The most distinctive residue of this site is a tryptophan, held in a loop at the edge of the target surface where a binder can lay side chains against it. Around it lie a small alanine, a second loop tryptophan and a helix rich in glutamate. The target is a metallo-beta-lactamase domain-containing protein from Acidithiobacillus caldus, and the sequence used may be one domain of it. The binder is a 94-residue minibinder. All structures and binding outcomes on this page were computed; none was measured.

Target sequence: MQILSWHDPASGTDVYRVLWDASRCEAAFVDIPESAVEEALERLLGAEPKLRLRYAITTHWRADTEAAAERLSVLCPALQIVAPHWGDWDASALAPLRLGGHSLQLTALGNGYFGVYGPTYCLCGEVWDGRGRWRGDALGQRFLRRLSPHTRLFALDSTSQGILWREWQSLHGQQVVNLAAIRSLRHTRKKRPA

Starting binder sequence: MLKLKGKPVSYRAVFLALHYYAPKGLQEISLEELIEDYEDEVKKFSKEEIEQIKEIIDELNELLRKNPNINKKEFFEEAAKIFGINAKFLRRYR

Computed backbone of the complex, before any changes:
Amino acid sequence: MQILSWHDPASGTDVYRVLWDASRCEAAFVDIPESAVEEALERLLGAEPKLRLRYAITTHWRADTEAAAERLSVLCPALQIVAPHWGDWDASALAPLRLGGHSLQLTALGNGYFGVYGPTYCLCGEVWDGRGRWRGDALGQRFLRRLSPHTRLFALDSTSQGILWREWQSLHGQQVVNLAAIRSLRHTRKKRPA
Amino acid sequence: MLKLKGKPVSYRAVFLALHYYAPKGLQEISLEELIEDYEDEVKKFSKEEIEQIKEIIDELNELLRKNPNINKKEFFEEAAKIFGINAKFLRRYR
């Protein structure tokens, strides 16, 4: 499965993700903004008309992704909107999503933030704010600390390749000793070299 | 396309404004309070979209003034009609 990082045409810096199983001709959006919907559909369905676009997943509430869900419900009625934060805002067991030959796992990160993950990746949206501060809860931090060092994190401001979890932990320096110090050591958003 | 009084209006401007009313207990709000509370989202908006948020707030505050006993379900149903939104996207606020 490929993880594509496409730019929001309304913002030169914001990205959304496209999960792509080329062998099964299936795709999903993660955190697609309304401004990108028409271009994204043209790129995917124009290039591959047999493509099954299965999901539009949102990791937390944003005005632009809520608007995208409305647009996609009209333009692609068969697409399933997957917005775990629409529930009671409480963490719950979340059923995996099938995308081609892959199983997409969902997890709560706290405070209405959710992650989409698999064996080698985690799409965590904006659970880290623009200054690197954690927006989730302690259970969400515990989940992330248990990720393999080789797992790639995909935040909305990360590079197209994401950032390795071991590199993220190294940048923070103090991984387990002091939760307040860990939060204060998180860096602001930066583009990482490819 | 969403409209307010026959003029096109940004989808995300409408959804941001509506989302802000839900936790306020159906109280009148100001644009300044919304911008302060949602600074990260608002930074992505154009100047035109910020002006649209103001117009949306003015309309929703007027709805509250004219209907002092309106409940959340009724408020979001009326808002859906004003903007032409599918009501299913607002059900979570009721």

The loop tryptophan is W61, its alanine neighbor is A63, and the second tryptophan is W86. The glutamates E66 and E70 sit on the helix between them, with E34 on another helix nearby. In the starting model, binder helix 1 laid Y11, R12, F15, L16 and H19 across W61, A63 and the glutamate helix. At the binder's far end, F89 and R92 on helix 5 reached W86, and the backbone of N86 hydrogen-bonded to E70. This design was the first baseline. Each candidate below was compared with the baseline of its moment, and a replacement was carried forward only when the candidate became the new baseline.

## Candidate 1: F15T/Y93L

This candidate joined F15T on helix 1 with Y93L on helix 5. Predicted binding was sharply reduced, and the baseline stayed. F15 had rested on the target's E66, A67 and E70, while Y93 only grazed W61. The model gave no reliable placement for the variant, so its new contacts cannot be read. Threonine is smaller and more polar than phenylalanine, which may have weakened the helix 1 contact, but the two replacements were not separated.

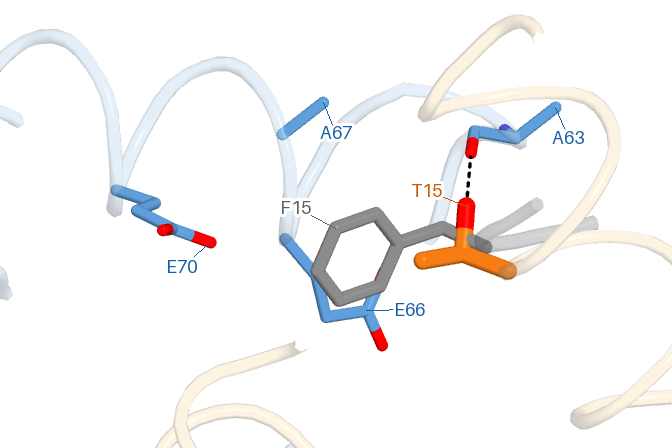
F15T beside the target's A63, E66, A67 and E70, with the old side chain in gray, the new one in orange and the target in blue. Dashes in these pictures mark polar contacts in a single prediction; some don't hold up in repeat predictions, and the text doesn't count them.

## Candidate 2: Y11R/Q27G/I85L

Y11R on helix 1 came with two loop replacements, Q27G and I85L. Predicted binding was improved, and this became the baseline. Y11 had packed against E34, A67, E70 and R71; R11 kept most of that contact and formed salt bridges with E34 and E70, though it also sat near the like-charged R71. L85 now packed on E70, which I85 had hardly met, and residue 27 had no steady contact either way. The binder also shifted in its pose. A positive charge between two glutamates probably helped, but the gain belongs to the set.

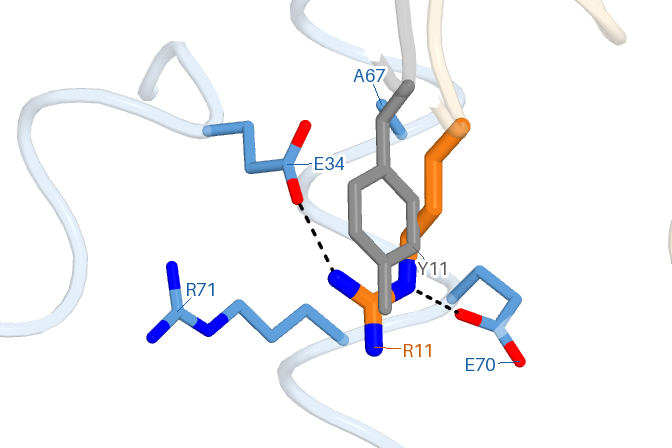
Y11R beside the target's E34, A67, E70 and R71.

## Candidate 3: F89L

The single replacement F89L, on helix 5, had a strongly negative predicted effect, and the baseline was kept. F89 had packed on the target's A69, E70, S73 and W86. With leucine there, the model no longer settled on a trustworthy pose. Leucine is greasy but has no aromatic ring, so the flat face of phenylalanine was probably part of what this patch used.

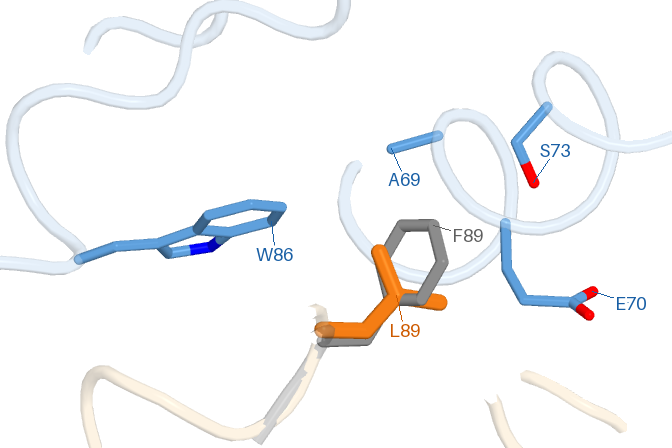
F89L laid onto the earlier design's pose, beside the target's A69, E70, S73 and W86.

## Candidate 4: L2F/F15V/L85I

Here L2F on the first strand was combined with F15V on helix 1 and L85I in the loop before helix 5. Predicted binding was much reduced, so nothing was carried forward. In the baseline, F15 covered E66, A67 and E70, L85 packed on E70, and L2 made only marginal contact with E70. No dependable pose emerged to show what replaced them. Valine fills less space than phenylalanine, which may have thinned the helix 1 contact, but no one replacement can be blamed.

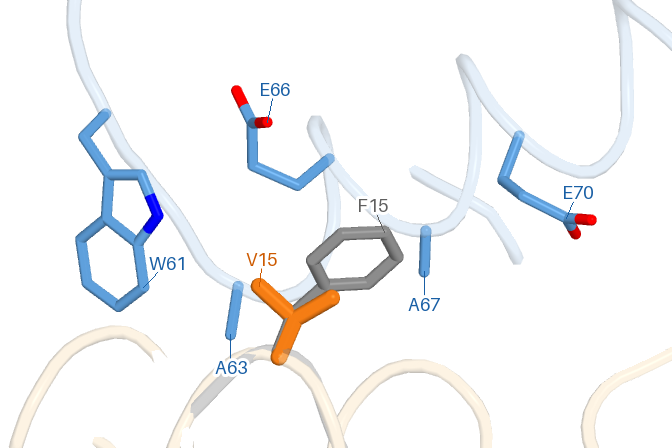
F15V laid onto the earlier design's pose, beside the target's W61, A63, E66, A67 and E70.

## Candidate 5: L2E/L16I/F89A

L2E on strand 1, L16I on helix 1 and F89A on helix 5 were tried together. The predicted effect was strongly negative, and the baseline stood. L16 had packed on A63 and F89 on A69, E70, S73 and W86, while L2 lay at the fringe of E70. The variant's placement was too uncertain to read. Alanine removes nearly all the bulk of F89, a likely contributor, although the other two replacements may have added to the loss.

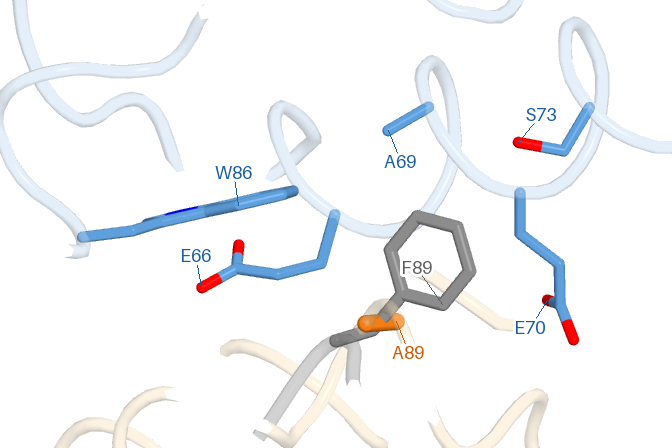
F89A beside the target's E66, A69, E70, S73 and W86.

## Candidate 6: Y38M/E78A

This candidate carried Y38M on helix 2 and E78A on helix 4. Predicted binding was improved, and both replacements entered the baseline. Neither original residue had a steady target contact. M38 now packed on W61, and nearby E41 both packed on W61 and hydrogen-bonded to the backbone of A63; L16 lost its contact with A63. Flexible, nonpolar methionine suits a tryptophan surface, which may explain part of the gain. A78 still touched nothing on the target, and its share is unknown.

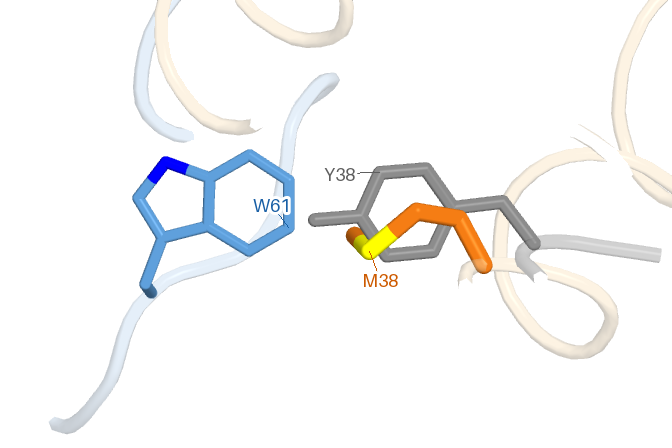
Y38M beside the target's W61.

## Candidate 7: F45H/L85T/F89L

F45H and L85T, both in loops, were joined with F89L on helix 5. Predicted binding fell a long way, and the baseline was unchanged. F45 had packed on A63, L85 on E70, and F89 on A69, E70, S73 and W86. No confident arrangement was found for the variant. F89L had already had a negative predicted effect by itself, so it probably contributed here; the other two cannot be judged from this result.

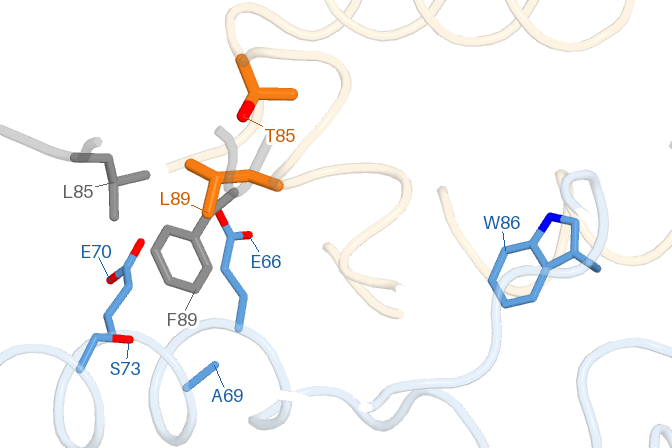
F89L and L85T beside the target's E66, A69, E70, S73 and W86.

## Candidate 8: H19I/E41R

H19I on helix 1 was paired with E41R on helix 2. The predicted effect was strongly negative, and the baseline held. H19 had packed on W61, where E41 also packed while hydrogen-bonding to the backbone of A63. The variant could not be placed reliably. E41R swaps a negative charge for a positive one close to the target's R62, so repulsion is a plausible cause, but H19I was never separated from it.

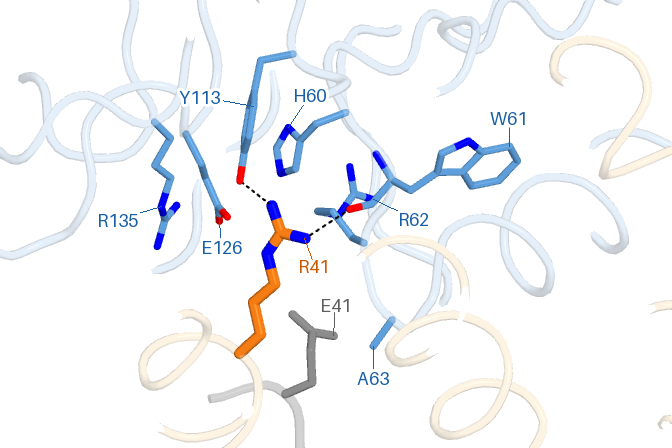
E41R beside the target's H60, W61, R62, A63, Y113, E126 and R135.

## Candidate 9: P23K

P23K was a single replacement near the end of helix 1. Predicted binding was improved, and K23 joined the baseline. Neither proline nor lysine had a steady contact with the target, and no other contact was seen to change. The contacts therefore do not explain the gain.

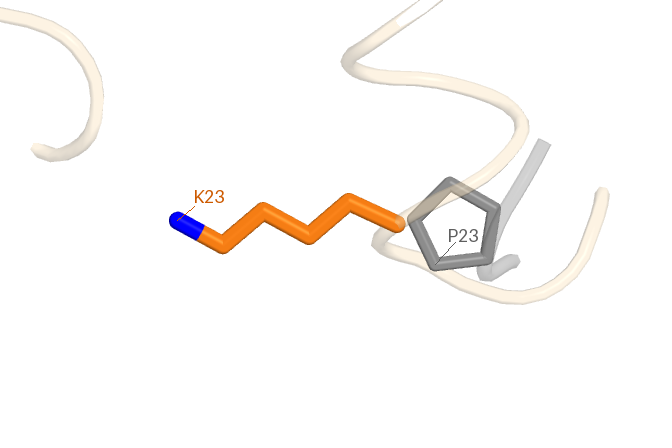
P23K, with no target residue close enough to be drawn.

## Candidate 10: F15L

F15L, on helix 1, was tested alone. Predicted binding was improved, and L15 became part of the baseline. F15 had packed on E66, A67 and E70; L15 kept the first two and gave up E70. Around it, R11 packed on E70, and H19 and A22 reached W86, while M38 lost W61 and F89 and R92 lost their packing on W86. Leucine stays nonpolar with less bulk, which may have let helix 1 settle better. The earlier failure with valine does not contradict this, since valine came with two other replacements.

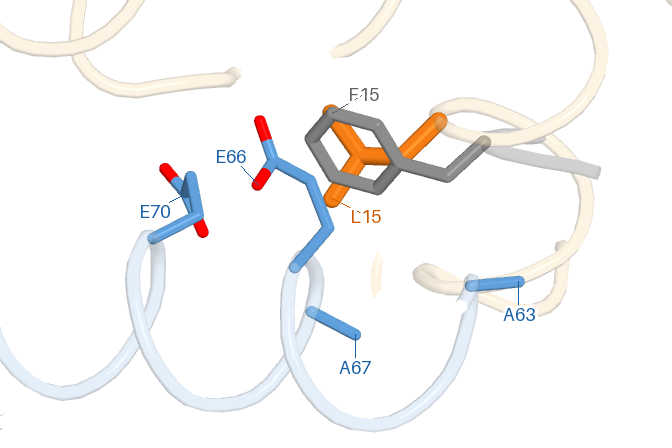
F15L beside the target's A63, E66, A67 and E70.

## Candidate 11: R12F/L15I/H19V

Three helix 1 replacements, R12F, L15I and H19V, were made at once. Predicted binding was sharply reduced, and the baseline remained. R12 had packed on A63, L15 on E66 and A67, and H19 on both W61 and W86. The model offered no pose firm enough to compare. Valine lacks the aromatic ring of histidine, which may have cost contact with the two tryptophans, but the three effects cannot be told apart.

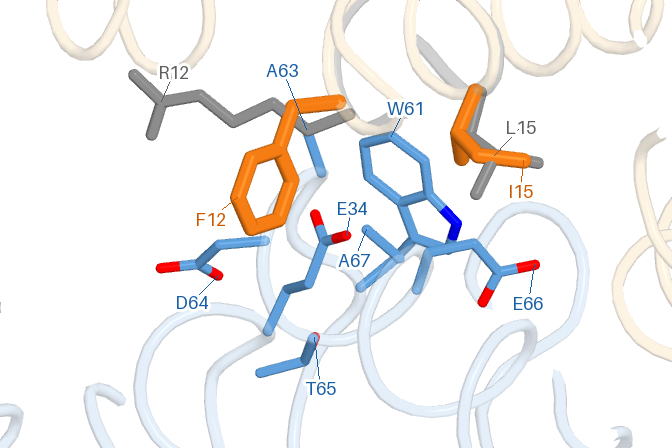
R12F and L15I laid onto the earlier design's pose, beside the target's E34, W61, A63, D64, T65, E66 and A67.

## Candidate 12: F45Y

F45Y changed one loop residue by a single hydroxyl group. Even so, the predicted effect was strongly negative, and F45 was retained. F45 had packed on A63, whereas Y45 only brushed it. A22 also lost W86, E41 lost its packing on R62, and F89 lost S73; N86 gained packing on E70. The added polar group probably fitted poorly against nonpolar alanine.

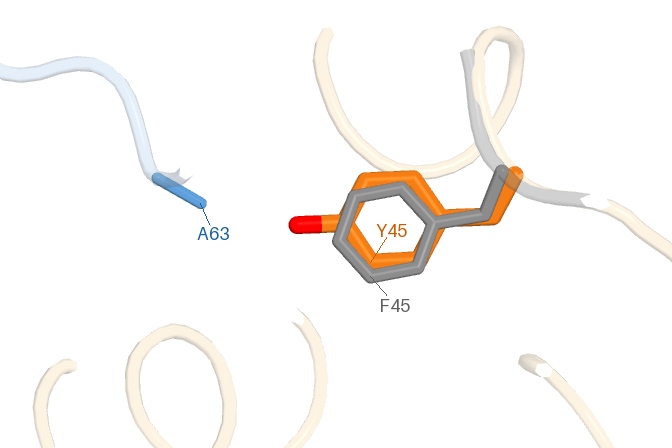
F45Y beside the target's A63.

## Candidate 13: L85A

L85A was a single loop replacement. Predicted binding was much reduced, and the baseline kept its leucine. L85 had packed on E70; A85 made no steady contact. A22 lost W86, N86 lost V74 and F89 lost E66. M38 regained W61 and D40 formed a salt bridge with R135, but E41 moved near the like-charged E126. Alanine was probably too short to reach E70.

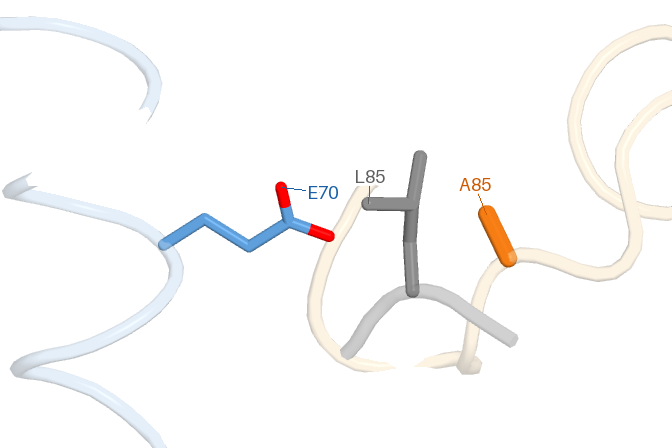
L85A beside the target's E70.

## Candidate 14: R12N/F76L/Y93F

R12N on helix 1, F76L on helix 4 and Y93F on helix 5 were combined. Predicted binding dropped heavily, and none was carried forward. By this stage Y93 hydrogen-bonded to E66 and packed on E66, H85 and W86. R12 packed on A63, and F76 had no steady target contact. The variant had no reliable pose. Phenylalanine lacks tyrosine's hydroxyl, so a lost hydrogen bond to E66 may have mattered, though R12N and F76L remain possible causes.

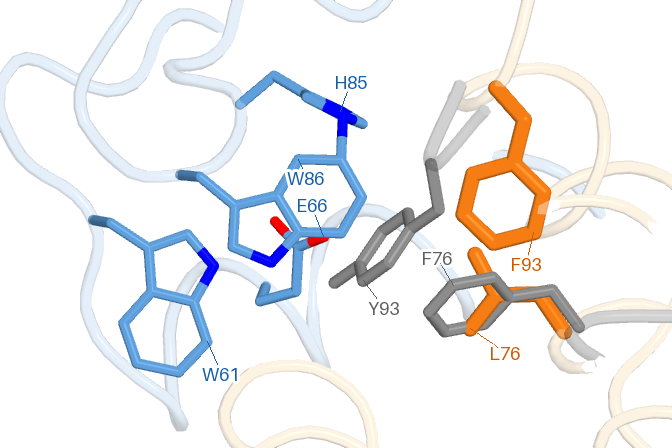
Y93F and F76L laid onto the earlier design's pose, beside the target's W61, E66, H85 and W86.

## Candidate 15: R12K/A22P/E41L

This candidate put R12K and A22P on helix 1 and E41L on helix 2. The predicted effect was strongly negative, and the baseline stayed in place. K12 still packed on A63, but P22 lost A22's contact with W86. L41 kept W61 while losing R62 and the hydrogen bond to the backbone of A63. The pose shifted, and H19 also lost W86. Leucine's side chain cannot hydrogen-bond, a probable part of the cost, but the replacements were not isolated.

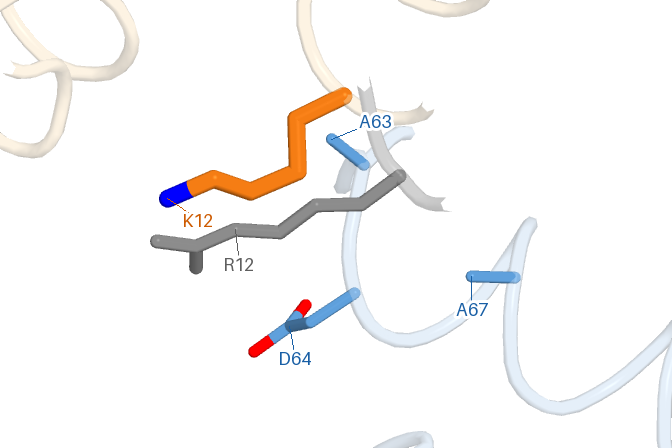
R12K beside the target's A63, D64 and A67.

## Candidate 16: F89T

F89T was a single replacement on helix 5. Predicted binding was sharply reduced, and F89 stayed. F89 had packed on E66, A69, E70 and S73; T89 held only E70. H19 and A22 lost their packing on W86, and N86 lost its hydrogen bond to S73. New contacts from H19 and M38 to W61, and from R92 to W86, did not offset this. Threonine is probably too small and polar to cover the patch.

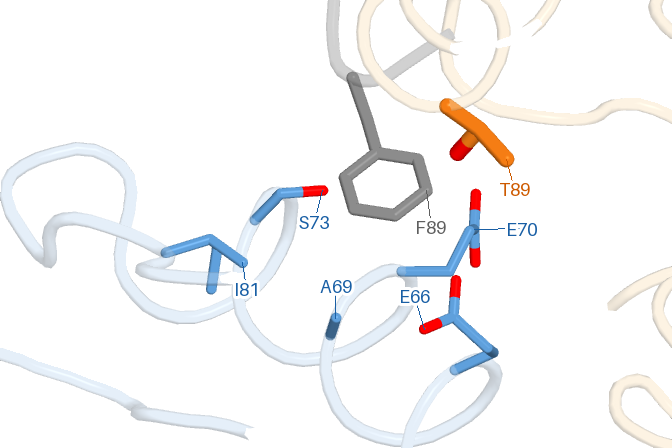
F89T beside the target's E66, A69, E70, S73 and I81.

## The resulting design

The best design overall was the baseline set by F15L. It carried Y11R, F15L, P23K, Q27G, Y38M, E78A and I85L, and its predicted binding was far better than that of the start.

Final binder sequence: MLKLKGKPVSRRAVLLALHYYAKKGLGEISLEELIEDMEDEVKKFSKEEIEQIKEIIDELNELLRKNPNINKKEFFEAAAKIFGLNAKFLRRYR

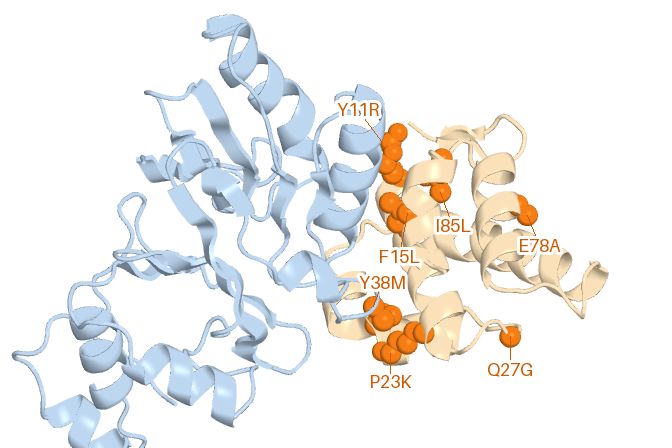
The whole final complex, with the target in pale blue, the binder in pale orange and the side chains that differ from the start as orange spheres.

## What this target wants from a binder

The predictions favor a broad aromatic residue at 89, over A69, E70 and S73. Leucine and threonine each failed there alone, making this the best-supported lesson. They also favor phenylalanine at 45 against A63, where one added hydroxyl was costly, and leucine at 85 against E70, where alanine was too small.

At 15, leucine was predicted to do better than phenylalanine over E66 and A67. Threonine, valine and isoleucine appeared only in failed combinations, so they are doubtful rather than excluded. At 11, arginine suits the space between E34 and E70, although it arrived with two other replacements and lies near R71.

The evidence is softer elsewhere. It leans towards keeping H19 against the tryptophans, R12 on A63, E41 bound to the backbone of A63, and Y93 bonded to E66, but these were changed only in groups. R92, which in the final model forms a salt bridge with E66, was never varied.

What the predictions advise against is trimming 89 or 85 and adding polarity at 45. Positive charge near R62 is a reasonable further caution, not an isolated result. The gain from P23K is a reminder that some predicted improvements have no explanation in the contacts.